# Nanobody substitutions against a bacterial Dabb family protein

Target, a bacterial Dabb family protein: MIQHVVVWKFKEGTEDLQNQFVEGLKGLVGQIDGIRSLHVGRNENPNETYDVSLVMEFDNMEDLSSYANDPRHLAVAKIAKENAEVRACVDFTI

Starting nanobody, numbered sequentially along its chain: EVQLVESGGGLVQPGGSLRLSCAASGFVFEIYSMGWFRQAPGQEREFVALISAIDGATDYSDSARGRFTISRDNAKNTVYLQMNSLKPEDTGVYFCAAILLGPSRRAEEYKYWGQGTQVTVSS

Co-folded model of the target and the binder:
């Protein structure tokens, strides 16, 4: 079982785009096969500086790779590609 | 807030043409598939046409196929319905609708709806 964990910091003034990014990611569930779970949201802790975090679960790295290259994911990911300043990602086995 | 605003409806003679437009705002347009639905008085909304966000693929109801063309312009956040060879049975209120990512023929799956524009085909 693979955990896919991502954290983003977005450009200042992009709160609406962050909301749409979160909704877009949630919308991939049930459209892309292989997503076992997805949790995503905006930061609630005012003492932290990153804006959005995503935790996903896949059976294996092959399923994660298929998701990463899926056009539906790429369309949503473009929001972050254009509006995020920082992305950090860790993929690990549980 | 999301808004979908239809325009281009009107009165037209049988055999005529109309071009409907739907201007979208308040969401990232390119990740939404778009659909046109129509409703005659006393009837349920029926599927007319859709265009996929992802690959631009289109689909049509049997009554629309060959006569109607759906298209989208992502730069203008607008979807269009070109309606040719109009018939009296095409009369109704035409609604633009948006669904996140994958398209659907089922009206109940669409999250955002416009107010509709009236199309009347009559002599």
């Amino acid at each position: 079982m693979i955990q896919h964990v991502v954290v983003w910091k977005f450009k200042e003034g992009t709160e609406d785009l962050q909301n749409q990014f979160v909704e877009g990611l949630k919308g991939l569930v049930g459209q892309i096969d292989g997503i076992r779970s997805l949790h995503v949201g905006r930061n609630e802790n005012p003492n932290e500086t990153y804006d959005v975090s995503l935790v996903m679960e896949f059976d294996n790295m092959e399923d994660l790779s298929s998701y990463a290259n899926d056009p539906r994911h790429l369309a949503v990911a473009k929001i972050a590609k254009e509006n995020a300043e920082v992305r950090a990602c860790v993929d690990f086995t549980i | 807030e999301v808004q979908l605003v239809e325009s281009g409806g009107g009165l037209v003679q049988p055999g005529g043409s109309l071009r409907l437009s739907c201007a979208a705002s308040g969401f990232v347009f390119e990740i939404y598939s778009m659909g046109w639905f129509r409703q005659a008085p006393g009837q349920e909304r029926e599927f007319v046409a859709l265009i996929s966000a992802i690959d631009g693929a289109t689909d049509y109801s049997d009554s629309a196929r060959g006569r109607f063309t759906i298209s989208r312009d992502n730069a203008k956040n607008t979807v269009y319905l070109q309606m040719n060879s109009l018939k009296p049975e095409d009369t109704g209120v035409y609604f633009c609708a948006a669904i996140l990512l994958g398209p659907s023929r089922r009206a109940e799956e669409y999250k955002y709806w416009g107010q509709g524009t009236q199309v009347t085909v009559s002599s």

All structures and outcomes described here are computed predictions that have not been verified by measurement.

## L to N at position 101

Substituting L to N at position 101 of the starting nanobody, the initial template, decreases predicted affinity. L101, in CDR3, rests against target G27, L28, Q31, R72 and V76, whereas the mutant cannot be placed reliably. A polar amide probably suits this partly hydrophobic patch poorly.

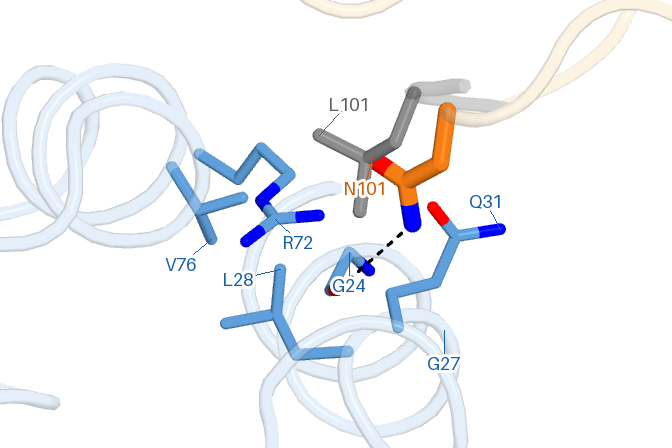
L to N at position 101 near target L28 and V76, with the old side chain gray, the new one orange and target residues blue. Only one of the repeated predictions is pictured each time, with dashes for its possible hydrogen bonds; the text counts only contacts that most of the models share.

## I to L at position 54

Changing I to L at position 54 is predicted to diminish binding. I54, in CDR2, contacts target P71 and R72, but leucine leaves the binding mode uncertain. Because these side chains are isomers, shape is the likely cause.

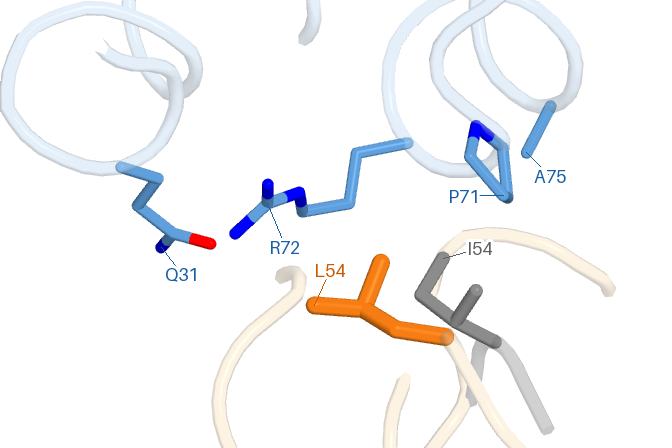
I to L at position 54, beside target P71 and R72.

## G to I at position 102

With G to I at position 102, predicted affinity decreases. The backbone of G102, in CDR3, hydrogen-bonds to target Q31, while the mutant has no dependable placement. Isoleucine branches next to the backbone and may restrict the loop.

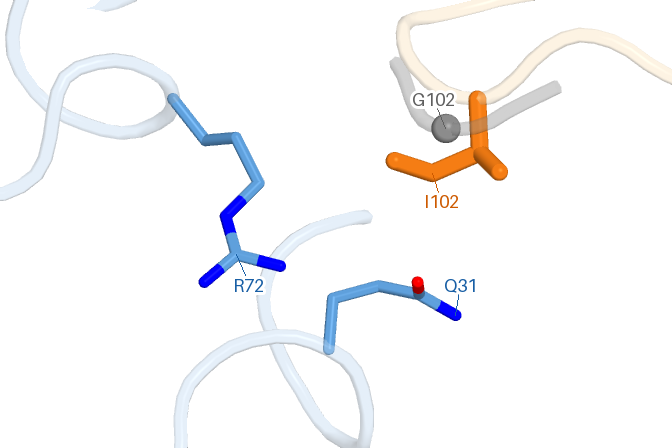
G to I at position 102, near target Q31 and R72.

## V to I at position 28

Substituting V to I at position 28 lowers predicted affinity. V28, in CDR1, lies against target Q20 and I79 and makes a backbone hydrogen bond to Q20. The mutant's contacts are unresolved, but its extra carbon may crowd this site.

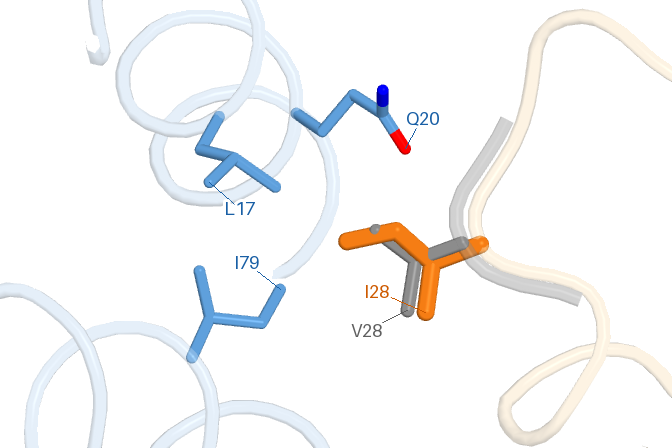
V to I at position 28, with target L17, Q20 and I79.

## F to G at position 27

Binding is predicted to diminish with F to G at position 27. F27, in CDR1, only grazes target Q20, yet the mutant has no well-defined bound orientation. The ring may support the loop that presents the neighboring V28.

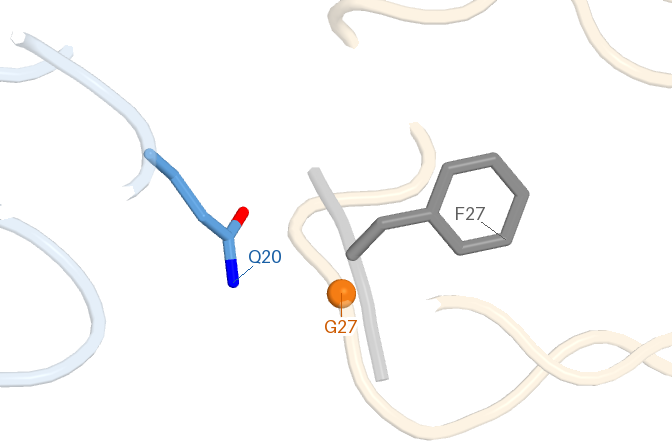
F to G at position 27, near target Q20.

## V to S at position 28

Predicted affinity decreases for V to S at position 28. Valine meets target Q20 and I79, whereas serine yields no trustworthy complex. A smaller, polar side chain probably covers I79 less well.

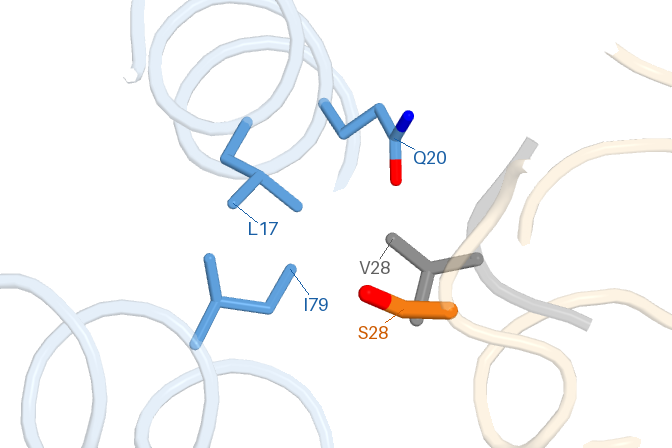
V to S at position 28, with target L17, Q20 and I79.

## I to W at position 31

The substitution I to W at position 31 is expected to diminish binding. I31, in CDR1, sits against A75 on a target helix. The mutant's placement is uncertain, and the bulky indole may not fit so close to the helix.

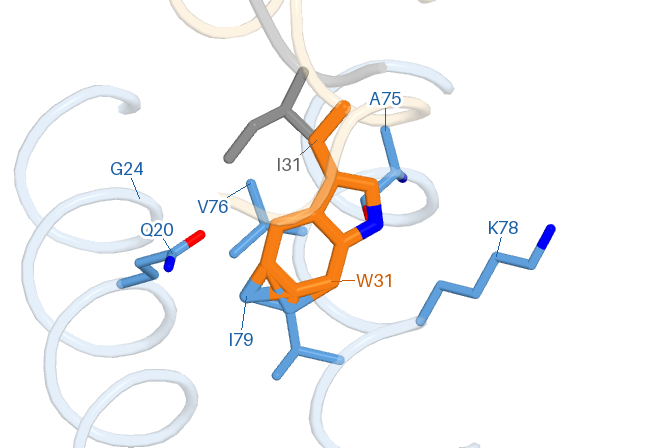
I to W at position 31, near target A75, V76, K78 and I79.

## G to V at position 26

Changing G to V at position 26 decreases predicted affinity. G26, in CDR1, has only marginal contact with target Q20, and the mutant gives no reliable arrangement. The contacts do not explain the loss, although the loop may need glycine's flexibility.

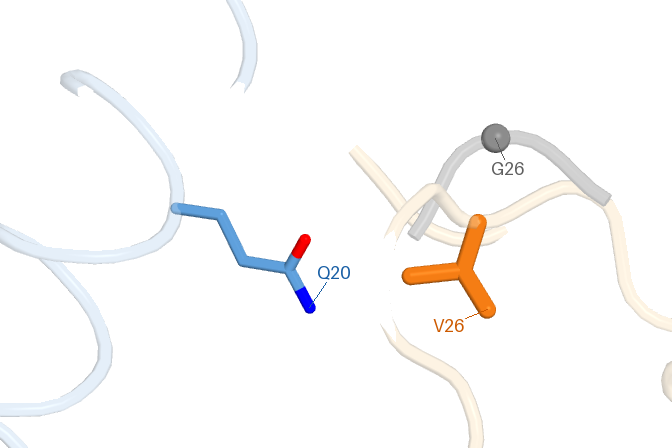
G to V at position 26, near target Q20.

## E to Q at position 30

With E to Q at position 30, predicted affinity falls. E30, in CDR1, lightly contacts target K78, while the position of Q30 is unresolved. Glutamine is similar in size but neutral, which suggests a lost attraction to the lysine.

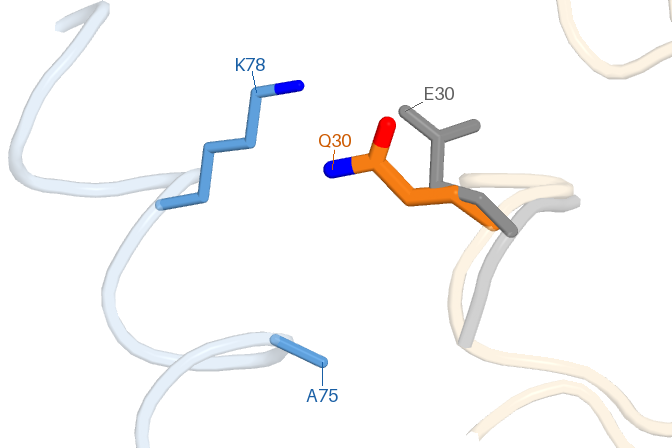
E to Q at position 30, beside target A75 and K78.

## V to L at position 28

Substituting V to L at position 28 is predicted to diminish binding. Valine's contacts with target Q20 and I79 give way to an ill-defined complex. Together with isoleucine and serine, this points to a preference for a compact hydrophobic residue.

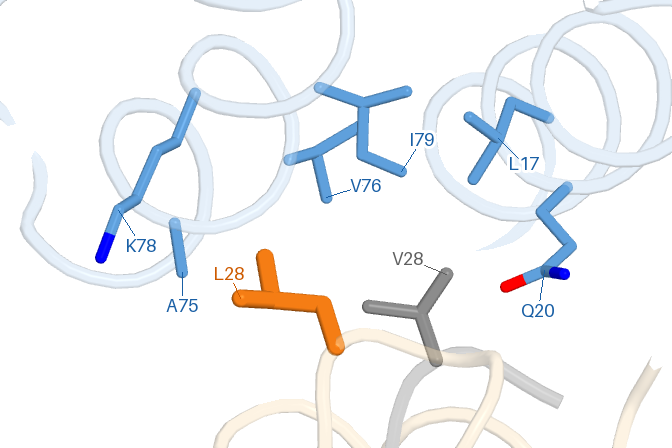
V to L at position 28, with target residues including L17, Q20 and I79.

## I to V at position 54

Changing I to V at position 54 increases predicted affinity, and this mutant becomes the template. V54 contacts target P71 and R72, as isoleucine does. Unlike leucine, valine retains branching at the beta carbon, and its shorter reach may let CDR2 fit more comfortably.

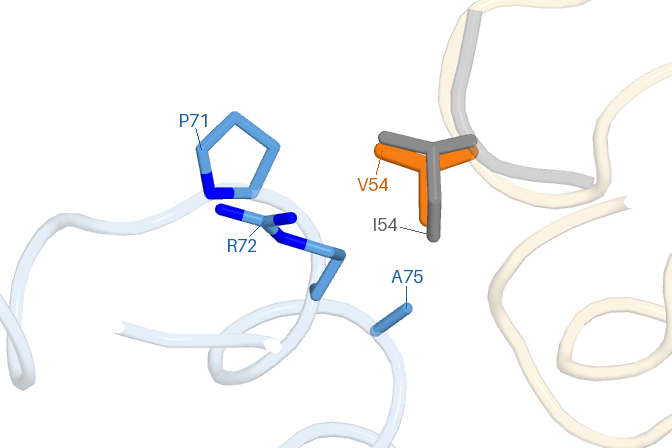
I to V at position 54, beside target P71, R72 and A75.

## V to I at position 28, with V54

On the V54 template, V to I at position 28 again decreases predicted affinity. V28 engages target Q20 and I79, but the mutant cannot be positioned with confidence. The preference for valine thus holds with either residue at position 54.

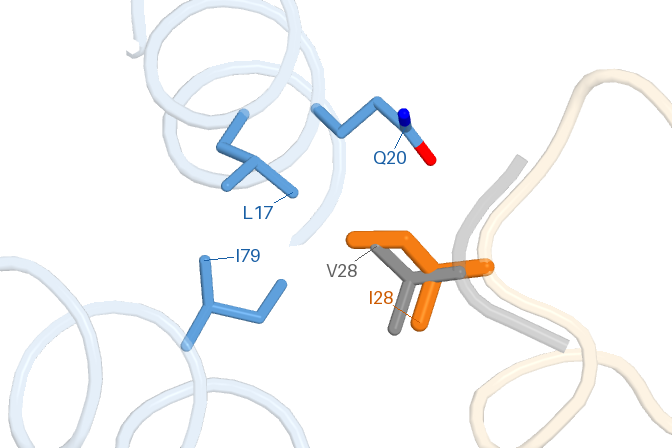
V to I at position 28, near target L17, Q20 and I79.

## G to K at position 102

The substitution G to K at position 102 is predicted to boost binding and joins V54 in the template. Glycine's backbone hydrogen bond to target Q31 gives way to a glancing contact, so the contacts do not explain the gain. The loop may accept flexible, unbranched lysine more readily than isoleucine.

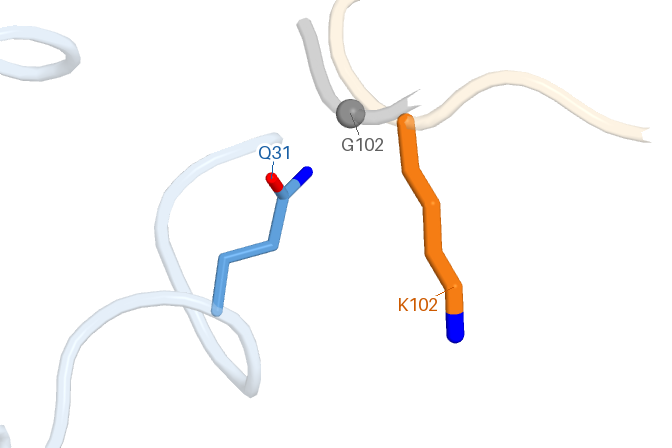
G to K at position 102, near target Q31.

## L to Y at position 100

With L to Y at position 100, predicted affinity decreases sharply. L100, in CDR3, lies against target G24, while the mutant has no dependable binding mode. Glycine leaves the target helix backbone exposed, and a rigid phenol ring may fit that surface poorly.

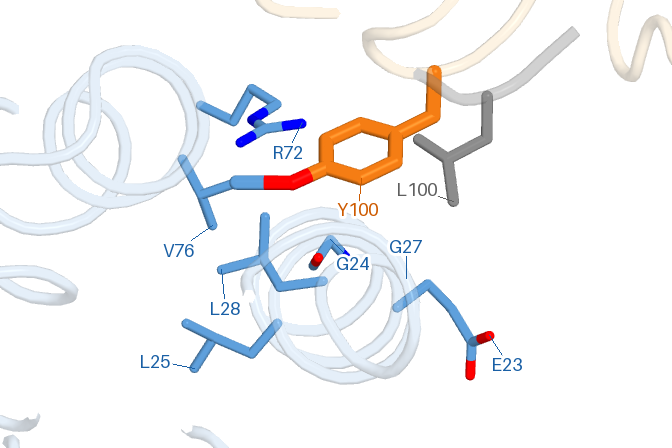
L to Y at position 100, near target E23, G24, G27 and L28.

## S to A at position 52

Predicted affinity increases with S to A at position 52, which enters the template alongside V54 and K102. Neither residue at this CDR2 position makes a persistent target contact. The benefit is presumably indirect, perhaps through the conformation of the loop carrying V54.

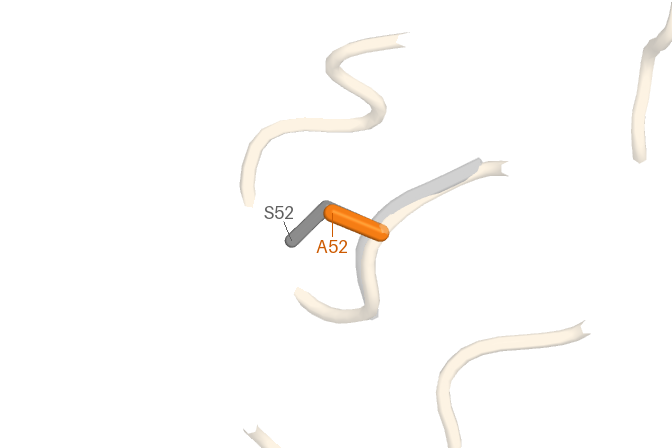
S to A at position 52, with no target residue close enough to be drawn.

## L to F at position 100

Substituting L to F at position 100 is predicted to diminish binding greatly. In this template L100 contacts target E23 and G24, whereas the mutant's placement is unreliable. Phenylalanine lacks tyrosine's hydroxyl, so the aromatic ring is the likely problem in both mutants.

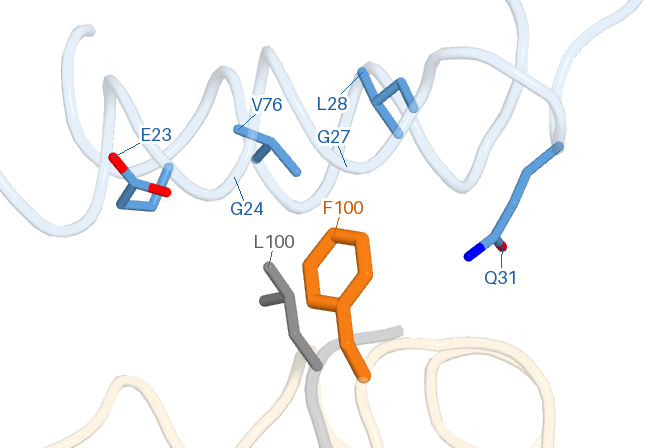
L to F at position 100, near target E23, G24, G27 and L28.

## L to F at position 101

Changing L to F at position 101 causes a large decrease in predicted affinity. L101 now rests on target G27 and L28. F101 also reaches target G24, Q31, R72 and V76, but the nanobody shifts on the target. The ring may gain these contacts at the expense of the fit elsewhere.

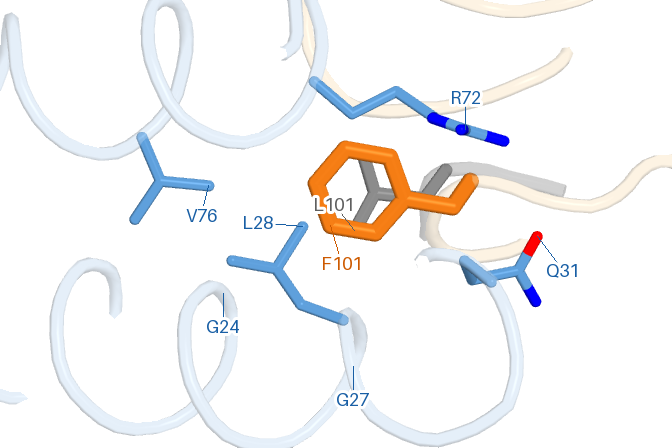
L to F at position 101, with target G24, G27, L28, Q31, R72 and V76.

## P to A at position 103

Predicted affinity is essentially unchanged by P to A at position 103, and the template keeps proline. Neither residue contacts the target consistently, and the proline ring appears to matter little at this CDR3 position.

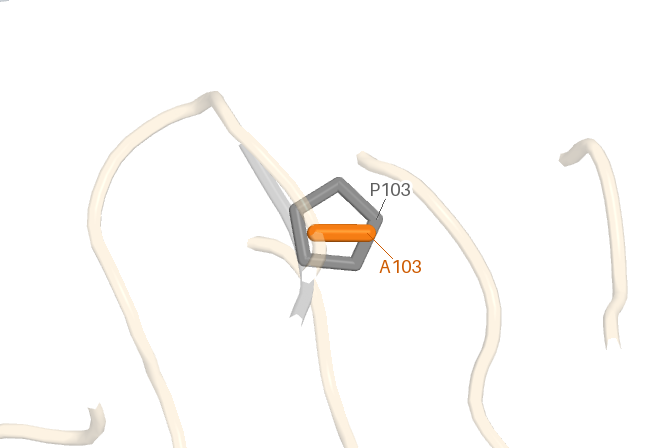
P to A at position 103, with no target residue close enough to be drawn.

## The final design and what the target favors

The best design combines S to A at position 52, I to V at position 54 and G to K at position 102. Its predicted affinity is far higher than that of the starting nanobody, and its interface is modelled with moderate confidence.

Final sequence: EVQLVESGGGLVQPGGSLRLSCAASGFVFEIYSMGWFRQAPGQEREFVALIAAVDGATDYSDSARGRFTISRDNAKNTVYLQMNSLKPEDTGVYFCAAILLKPSRRAEEYKYWGQGTQVTVSS

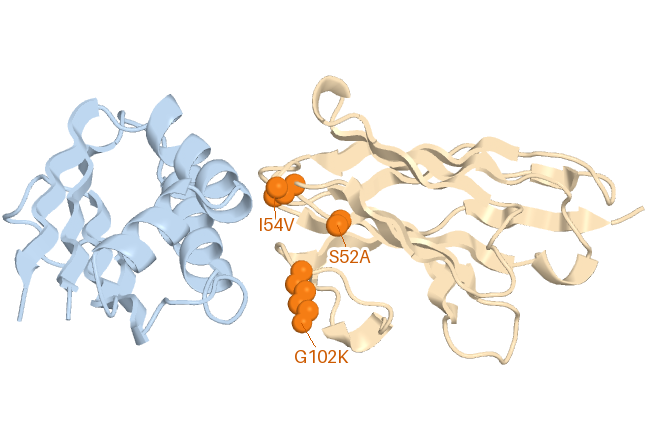
The final complex, with the target pale blue, the nanobody pale orange and side chains that differ from the start as orange spheres.

The predictions favor aliphatic side chains of closely matched size against the target's helices. In CDR1, V28 covers target Q20 and I79 and hydrogen-bonds to Q20 through its backbone, while I31 meets target A75 and V76. A negative charge is favored at nanobody position 30, where E30 forms a salt bridge with target K78 in the final model. In CDR2, small, beta-branched V54 suits target P71 and R72. In CDR3, L100 covers target E23 and G24, and L101 covers target G27 and L28.

Among nanobody residues with little direct contact, the predictions favor G26, F27, A52 and K102. They disfavor aromatic rings at positions 31, 100 and 101, polar replacements such as S28 and N101, larger side chains at position 28, leucine at position 54 and isoleucine at position 102.